# Designing a nanobody against an ADP-dependent glucokinase-like protein

The target is an ADP-dependent glucokinase-like protein from jawed vertebrates.

Target sequence: VNACVDVVLSGVKLLEALGLEPGDGKNHAVLSSRQDLQEAFAHFMGKGAAAERFFSDAEAFRHIARTAAEFPGAQLYVGGNAALIGQKLAANPELKILLCGPVGPKLHELLDDNVVVPPESMQERDEFHLILEYQAGEEWGPVRAPNANRFIFSHDLSNGALNTLEVFVSSLDEFQPDLVVLSGLHMMEGQSKEMRQRRLME

Starting nanobody, numbered sequentially: QVQLVESGGGLVQAGGSLRLSCAASGSTLSTYSVGWYRQAPGKERELVAAIFSDGDITYYADSVKGRFTISRDNAKNTVYLQMNSLKPEDTAVYYCAARSAYSTKTYWGQGTQVTVSS

In silico complex, binder last:
């Protein structure tokens, strides 16, 4: 994912607010429901092992993400490789940064003013990565975490990457970048384009 | 911009009840989550209850489940915390905080003291 909002909060608190009961865990390769989320979180929390999972039900994910993003105490950060690189480079005021990734209103608010987002890259809704933390010794029903770690899940769409590339290509003539950074598809990793005074980011 | 003012704190004997209010001005709370936090001397501020913009979703800390109830009155732009069966360990300054689904900013009230005597 090139651009998103990372939402960091307590996993146990979120799942309890969603009405999910603590219980035994099961490993799921893909999460298709709140029950799958509960089971996978319990499984990895009990091992103290980090995990990342795709959540396949877009509507259910959207409801979970909204609850997480407005959860009191949740921390929201710029996420996604392209957005993070752009945000880091924006600390240099001499650089003009164009971010062609999907940017919703929360991500736009988090990004430095020096990061320019093409209108075609703006979205009505944010892409979220949900980062559920737990602490060493934390309990949730029969589950006890042996150490602190985190469980990450998201609903990333590969079609968004294709639209991002299309906006990027259409922007090249106007923006005239000195440097192009491509993230998330390692096909062009390490390649350099013309270096001048400006930088472009996907 | 939302401004939050807590009220309803005071001194109460163990086993008693108090109702805290968090009144908002400057913006409506209907699209905000509102959390009640408490902070006892020498301790970190802790979240005890929250009500989300979807008013059917609430959260309670284990220490207050069954004793505290959070509710929202959108007509009065106010969130309440009904505190029953109060214990001396509930003694703290109680703060309300609001967070919108549409912004990254959290707005805090100034706090109201609750003291529970044994």
């Amino acid at each position: 994912v090139n651009a998103c909002v990372d939402v960091v909060l307590s996993g146990v608190k979120l799942l309890e607010a969603l009405g999910l009961e603590p219980g035994d865990g099961k490993n799921h390769a893909v999460l298709s429901s709140r029950q799958d989320l509960q089971e996978a979180f319990a499984h990895f929390m009990g091992k103290g092992a980090a995990a990342e999972r795709f959540f396949s039900d877009a509507e259910a994910f959207r409801h979970i993400a909204r609850t997480a993003a407005e959860f009191p105490g949740a921390q929201l950060y710029v996420g996604g490789n392209a957005a993070l690189i752009g945000q880091k480079l924006a600390a240099n005021p001499e650089l003009k940064i164009l971010l062609c990734g999907p940017v919703g209103p929360k991500l736009h608010e988090l990004l430095d003013d020096n990061v320019v987002v093409p209108p075609e890259s703006m979205q009505e809704r944010d892409e979220f990565h949900l980062i559920l933390e737990y602490q060493a010794g934390e309990e949730w029903g029969p589950v006890r975490a042996p150490n602190a770690n985190r469980f990450i899940f998201s609903h990333d769409l590969s079609n968004g990457a294709l639209n991002t590339l299309e906006v990027f290509v259409s922007s090249l003539d106007e923006f005239q970048p000195d440097l192009v950074v491509l993230s998330g598809l390692h096909m062009m990793e390490g390649q350099s384009k013309e270096m001048r005074q400006r930088r472009l980011m996907e | 911009q939302v401004q939050l003012v807590e009220s309803g704190g005071g001194l109460v004997q163990a086993g008693g009840s108090l109702r805290l209010s968090c009144a908002a001005s400057g913006s409506t709370l209907s699209t905000y989550s509102v959390g009640w936090y408490r902070q006892a001397p020498g301790k970190e501020r802790e979240l005890v209850a929250a009500i989300f913009s979807d008013g059917d979703i609430t959260y309670y800390a284990d220490s207050v489940k069954g004793r505290f109830t959070i509710s929202r009155d959108n007509a009065k732009n106010t969130v309440y915390l009904q505190m029953n069966s109060l214990k001396p360990e509930d003694t703290a300054v109680y703060y309300c905080a609001a967070r919108s689904a549409y912004s990254t900013k959290t707005y805090w009230g100034q706090g109201t003291q609750v003291t529970v005597s044994s």

All structures here are computer models, and all binding outcomes are predictions drawn from them, not measurements.

## Design 1: S33A and T104V

The binder's S33, in CDR1, rests on target E70 and hydrogen-bonds to its backbone. T104, in CDR3, touches target L110 and makes a backbone hydrogen bond to E109. Does this variant bind worse than the starting nanobody?

Prediction: No, it binds better.

A33 loses the hydrogen bond but still touches E70. V104 keeps its backbone bond and nestles against target L76, K106, E109 and L110. Replacing a hydroxyl with a methyl probably suits this leucine-lined patch, though neither mutation is tested alone. This becomes the working design, the best so far and the base for further mutations.

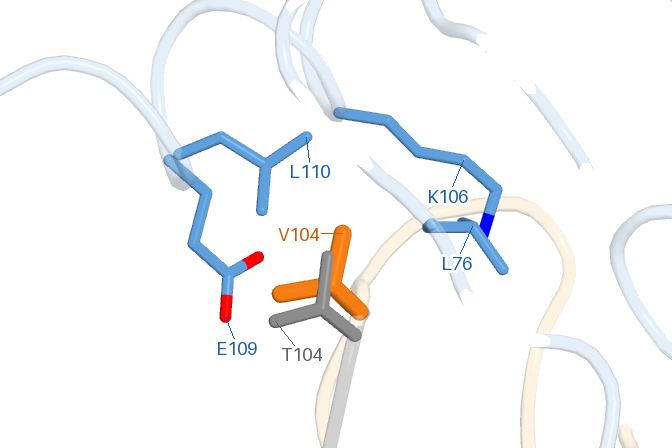
T104V beside target L76, K106, E109 and L110, with the old side chain gray, the new one orange and the target's residues blue. Dashes in these pictures mark polar contacts in a single prediction; only those that persist from model to model count as bonds in the text.

## Design 2: S103G and V104I

Binder S103 hydrogen-bonds to target E109 and, through its backbone, to K106. V104 sits in the leucine patch. Weaker or stronger: the binder with both mutations?

Prediction: Neither.

G103 keeps only the backbone bond, I104 makes the same contacts as valine, and binder L47 leaves target P72. The serine hydroxyl seems dispensable and isoleucine tolerated, unless their effects cancel. The working design stays.

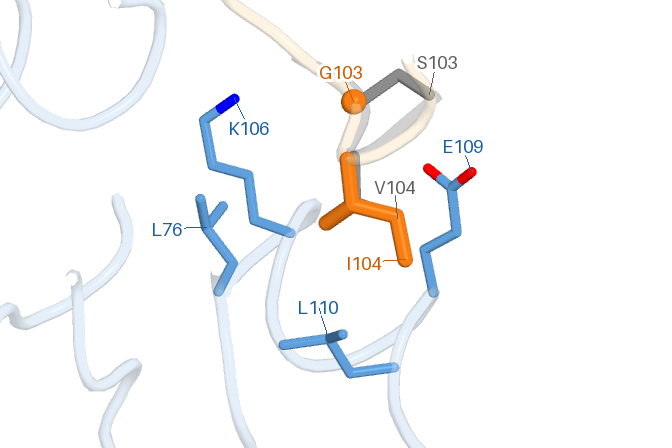
V104I and S103G, with target L76, K106, E109 and L110.

## Design 3: K105R

Binder K105, in CDR3, only grazes target E109. Is it correct to say that K105R outperforms the working design?

Prediction: No, performance is on par.

Arginine is just as peripheral, so exchanging one positive charge for another probably matters little. A salt bridge between binder K65 and target E16 disappears without evident cost. K105 is retained.

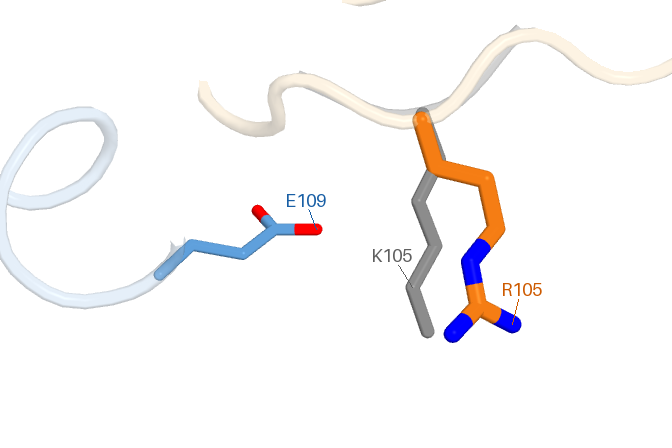
K105R near target E109.

## Design 4: F52Y

Binder F52, in CDR2, lies against target A17, T67, E70, F71 and P72. Is the F52Y variant worse at binding than the working design?

Prediction: Yes, far worse.

The model cannot place this binder reliably, so there are no new contacts to read. The site may fit phenylalanine too closely to accept even an added hydroxyl. F52 stays.

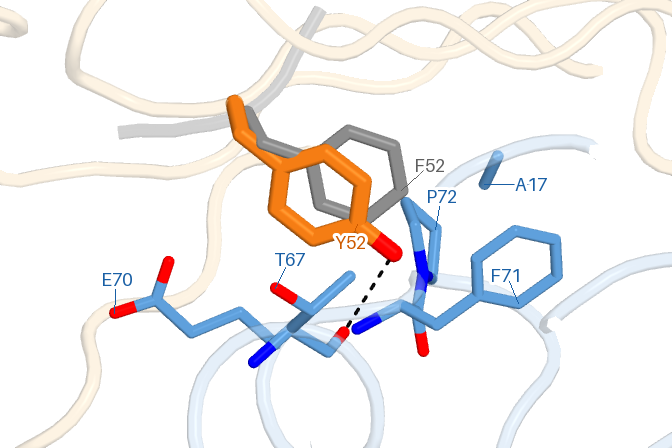
F52Y with target A17, T67, E70, F71 and P72.

## Design 5: D54K

Binder D54, in CDR2, hydrogen-bonds to target H63. Weaker or stronger: the binder with D54K?

Prediction: Neither.

K54 gives up that bond and leans on target R66, bringing two positive charges together. This position is probably exposed enough for water to soften the repulsion. The mutation is not kept.

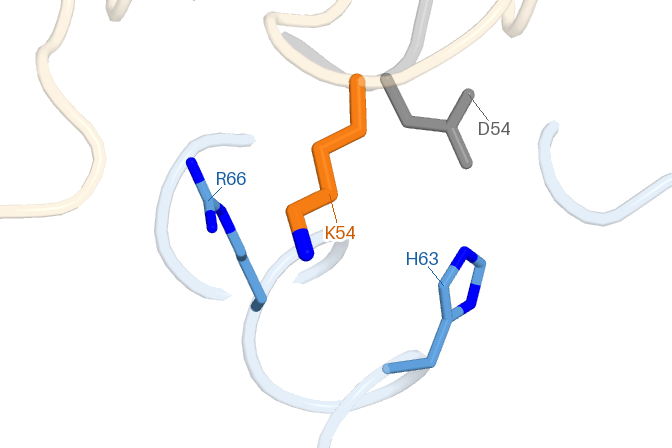
D54K near target H63 and R66.

## Design 6: F52W and V104E

Binder F52 covers the patch around target F71, while V104 contacts target L76, K106, E109 and L110. Does this pair outperform the working design?

Prediction: No, it underperforms by a wide margin.

No dependable binding arrangement emerges. Tryptophan may be too bulky, and glutamate would put a charge beside two leucines and the negative E109. Either could be responsible, and both are dropped.

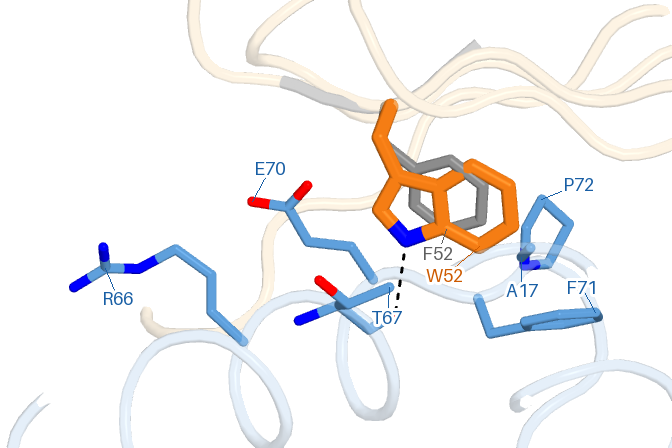
F52W with target A17, R66, T67, E70, F71 and P72.

## Design 7: Y59E and Y102F

Binder Y59, in CDR2, rests against target K13 and F71. Y102, in CDR3, brushes target P105, K106 and E109. Is this variant worse at binding than the working design?

Prediction: Yes, worse.

E59 still touches F71 but loses K13, despite their opposite charges. Binder Y37 loses its hold on target P72 and G73, and F52 loses A17. Since F102 remains marginal, the missing ring at 59 is the likelier cause. Neither mutation is kept.

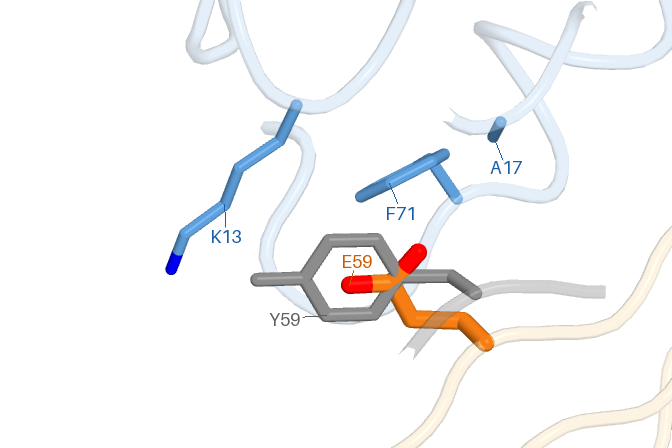
Y59E with target K13, A17 and F71.

## Design 8: Y59K

Here binder Y59, the neighbor of target K13 and F71, changes alone. Weaker or stronger: the binder with Y59K?

Prediction: Much weaker.

The model finds no convincing complex. Lysine lacks a flat face to lay against F71 and may repel K13. With both charges faring poorly, the position appears to need its ring. Y59 stays.

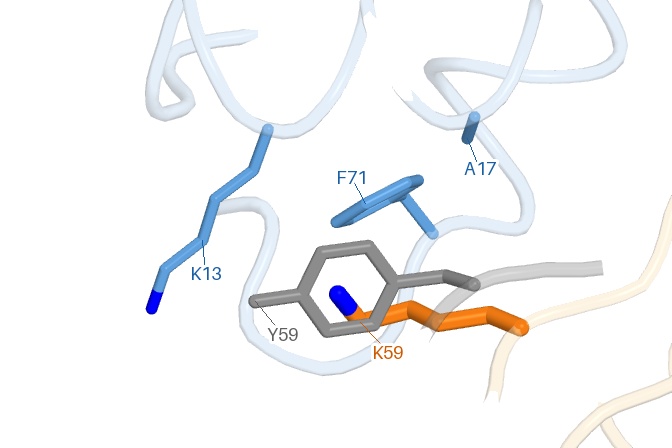
Y59K with target K13, A17 and F71.

## Design 9: Y102Q

Binder Y102 makes only glancing contact with target P105, K106 and E109. Is it correct to say that Y102Q outperforms the working design?

Prediction: No, the two are on par.

Q102 is equally marginal, and the bridge from binder K65 to target E16 again lapses. This ring seems to contribute little, which supports suspecting Y59E in design 7. The working design is unchanged.

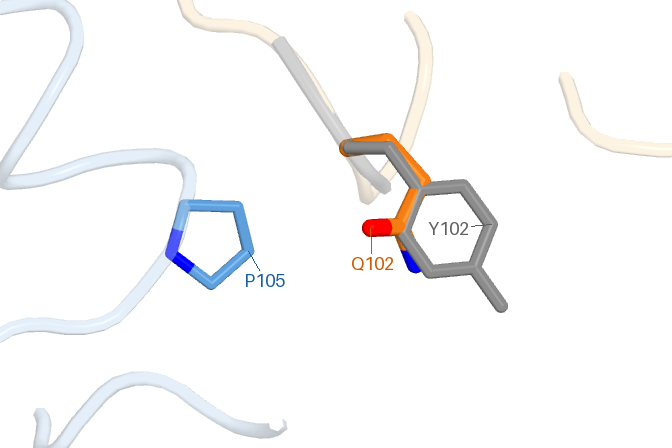
Y102Q near target P105.

## Design 10: T106L

Binder T106, in CDR3, has no lasting contact with the target. Is the T106L variant worse at binding than the working design?

Prediction: No, it is better.

L106 reaches target P72, whose nonpolar ring suits a leucine. That contact probably outweighs two losses: binder L47 leaves P72, and binder S100 loses a backbone hydrogen bond to target K106. T106L joins the working design.

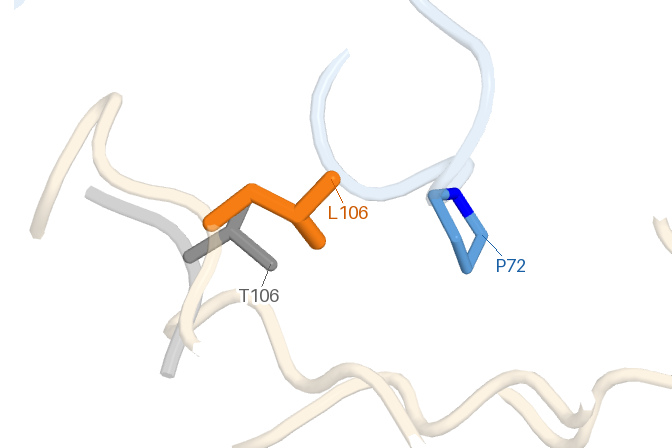
T106L beside target P72.

## Design 11: F52Y and Y59P

Binder F52 touches target A17, T67, E70, F71 and P72, and Y59 touches K13 and F71. Weaker or stronger: the binder with both replaced?

Prediction: Much weaker.

Y52 hydrogen-bonds to the backbone of T67 but loses A17 and P72, while P59 touches only target E16. Binder S53 loses its bonds to E70, and I57 leaves A17. One new hydrogen bond apparently cannot make up for loosening so much of CDR2. Both mutations are discarded.

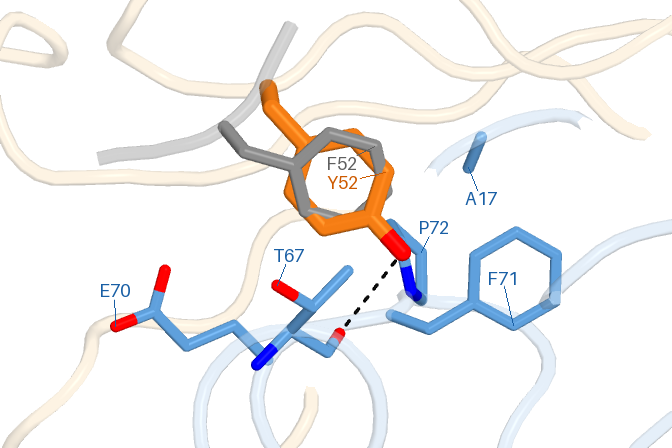
F52Y with target A17, T67, E70, F71 and P72.

## Design 12: F52M and V104W

Binder F52 and V104 occupy separate patches, around target F71 and L110 respectively. Does this variant outperform the working design?

Prediction: No, it falls far short.

M52 loses target A17 and P72. W104 keeps L76 and K106 but loses L110 and E109, backbone bond included, and binder S103 also lets go of E109. Both replacements are hydrophobic, so shape probably matters as well, though their effects cannot be separated. Neither is kept.

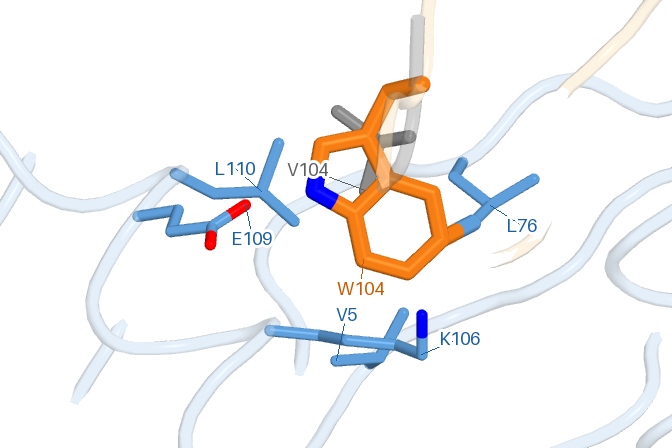
V104W with target V5, L76, K106, E109 and L110.

## Design 13: A33H and I57H

Binder A33 touches target E70, and I57, in CDR2, touches target A17. Is the double histidine variant worse at binding than the working design?

Prediction: Yes, far worse.

Its placement on the target is too uncertain to interpret. Histidine might crowd the space alanine occupies or be too polar to replace isoleucine. A33 and I57 stay.

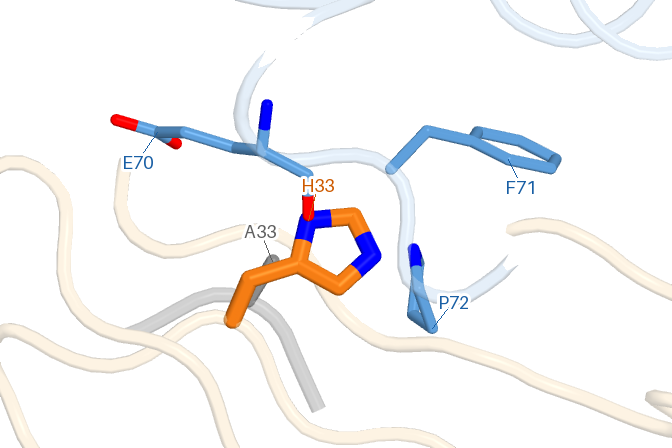
A33H with target E70, F71 and P72.

## Design 14: A101S and L106T

Binder A101, in CDR3, makes a backbone hydrogen bond to target K106, and binder L106 rests on target P72. Weaker or stronger: the binder with both mutations?

Prediction: Weaker.

S101 keeps its backbone bond, touches target R66 and hydrogen-bonds to E70. Binder R99 also gains a bond to the backbone of target A69. T106, however, no longer reaches P72. Given design 10, losing leucine is the likely cause, and the added polar contacts do not compensate. The working design stands.

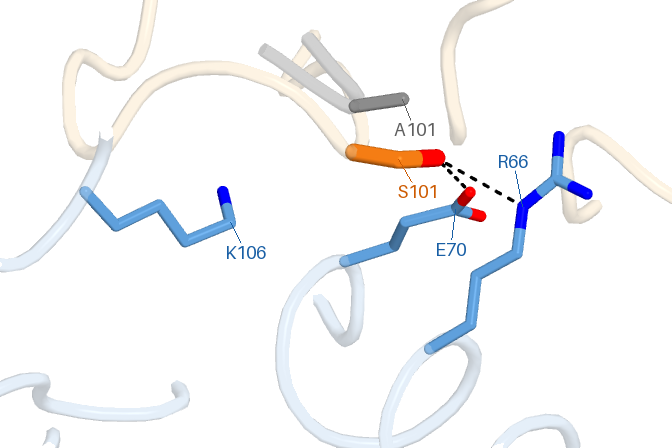
A101S with target R66, E70 and K106.

## Design 15: D54E

In the current working design, binder D54 only skims target H63. Is it correct to say that D54E outperforms it?

Prediction: No, performance is on par.

The longer E54 forms a salt bridge with target R66, and binder Y59 gains contact with A17. Since lysine also makes little difference here, charge at this position seems unimportant, perhaps because water competes for it. D54 is retained.

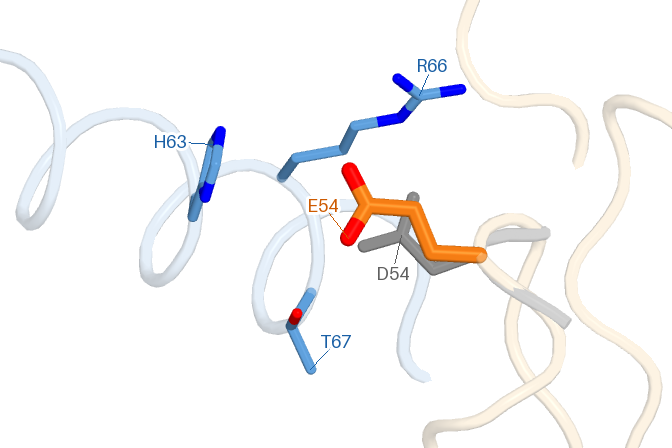
D54E with target H63, R66 and T67.

## Design 16: S53H and R99V

Binder S53, in CDR2, hydrogen-bonds to target E70 through both side chain and backbone. R99, in CDR3, lies along E70 and bonds to the backbone of target F71 and A74. Is this variant worse at binding than the working design?

Prediction: Yes, far worse.

H53 bonds to target R66 and E70 but loses the backbone bond. V99 still touches E70 but cannot replace arginine's hydrogen bonds. Binder F52, A101 and L106 each lose a contact, although S100 regains its bond to target K106. Losing arginine's grip on the target loop is a plausible cause, but H53 may contribute. Both are dropped.

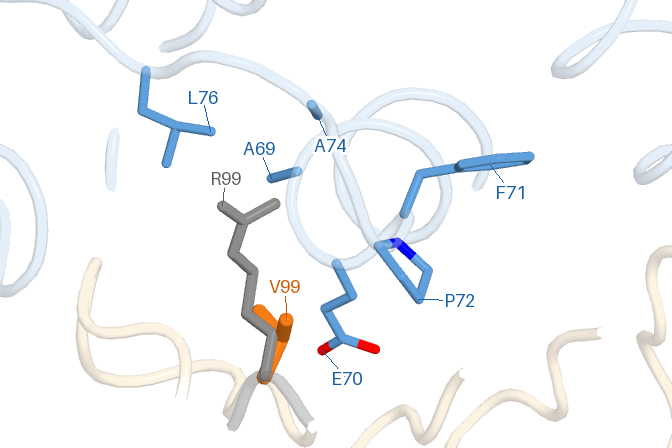
R99V with target A69, E70, F71, P72, A74 and L76.

## Design 17: V104P

Binder V104 combines packing on target L76, K106, E109 and L110 with a backbone hydrogen bond to E109. Weaker or stronger: the binder with V104P?

Prediction: Weaker.

P104 touches the same four residues, but proline has no backbone NH to donate, and the bond disappears. That loss, perhaps with proline's rigidity, probably explains the drop, even though binder S100 gains a bond to target K106. V104 stays.

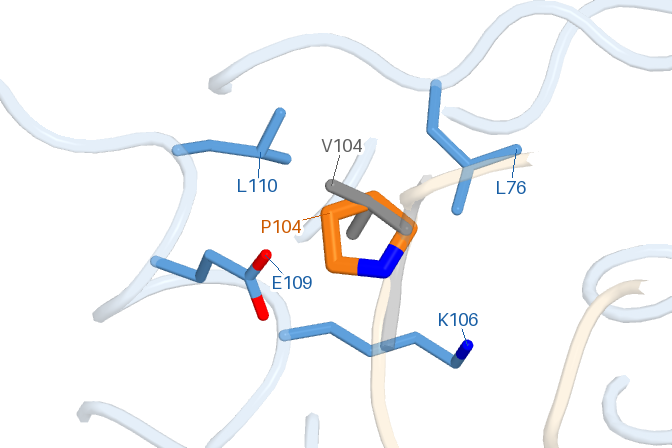
V104P with target L76, K106, E109 and L110.

## Design 18: S53T and G55P

Binder S53 holds target E70 through side-chain and backbone hydrogen bonds, while G55, also in CDR2, has no persistent target contact. Does this pair outperform the working design?

Prediction: Yes, it does.

T53 keeps both bonds and adds packing against E70, although binder F52 loses its contact with E70 and A50 leaves target P72. P55 stays clear of the target but may stiffen the loop in a useful shape. Either mutation could account for the gain, and both are kept.

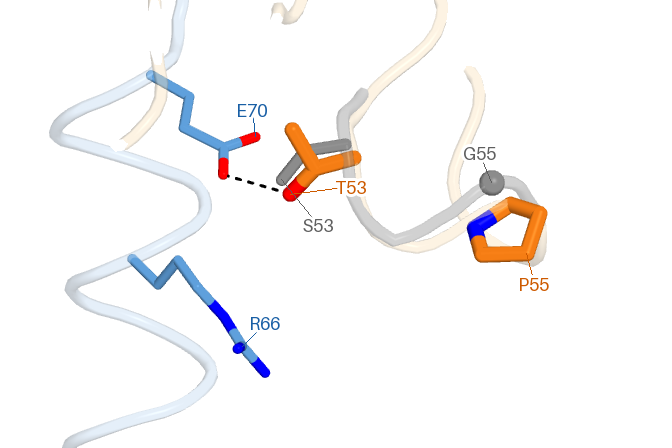
S53T and G55P, with target R66 and E70.

## The resulting nanobody

Design 18 is the best overall, carrying S33A, S53T, G55P, T104V and T106L. Its interface is modeled with confidence, and it is predicted to bind far better than the starting nanobody.

Final sequence: QVQLVESGGGLVQAGGSLRLSCAASGSTLSTYAVGWYRQAPGKERELVAAIFTDPDITYYADSVKGRFTISRDNAKNTVYLQMNSLKPEDTAVYYCAARSAYSVKLYWGQGTQVTVSS

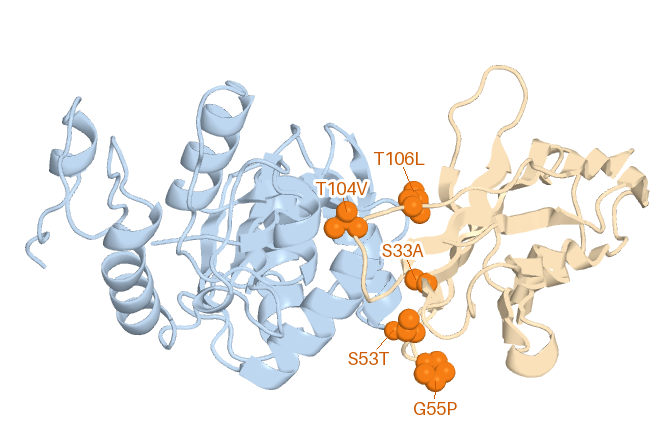
The whole final complex, with the target pale blue, the binder pale orange and the side chains that differ from the start as orange spheres.

## What this target wants from a binder

The predictions favor close, mostly nonpolar packing on two patches. At the first, around target A17, T67 and F71, they favor phenylalanine at binder position 52 and tyrosine at 59, with I57 alongside. At the second, around target L76 and L110, they favor a compact hydrophobic residue at 104, valine or perhaps isoleucine, that keeps the backbone bond to target E109.

Between these patches, the favored design grips the target from E70 to A74. Binder T53 offers a small hydroxyl side chain to E70, A33 fits beside it, and R99 bonds to the target backbone. L106 joins framework Y37 on target P72. The support for A33, T53, P55, I57 and R99 comes only from paired mutations, so their individual roles are less certain.

The predictions disfavor replacing F52, even with tyrosine, putting a charge at 59, and putting proline at 104. Pairs that bring tryptophan or glutamate to 104, or histidines to 33 and 57, also fare badly. The substitutions tried at 54 and 105, along with Y102Q, make little predicted difference, even when one adds a salt bridge.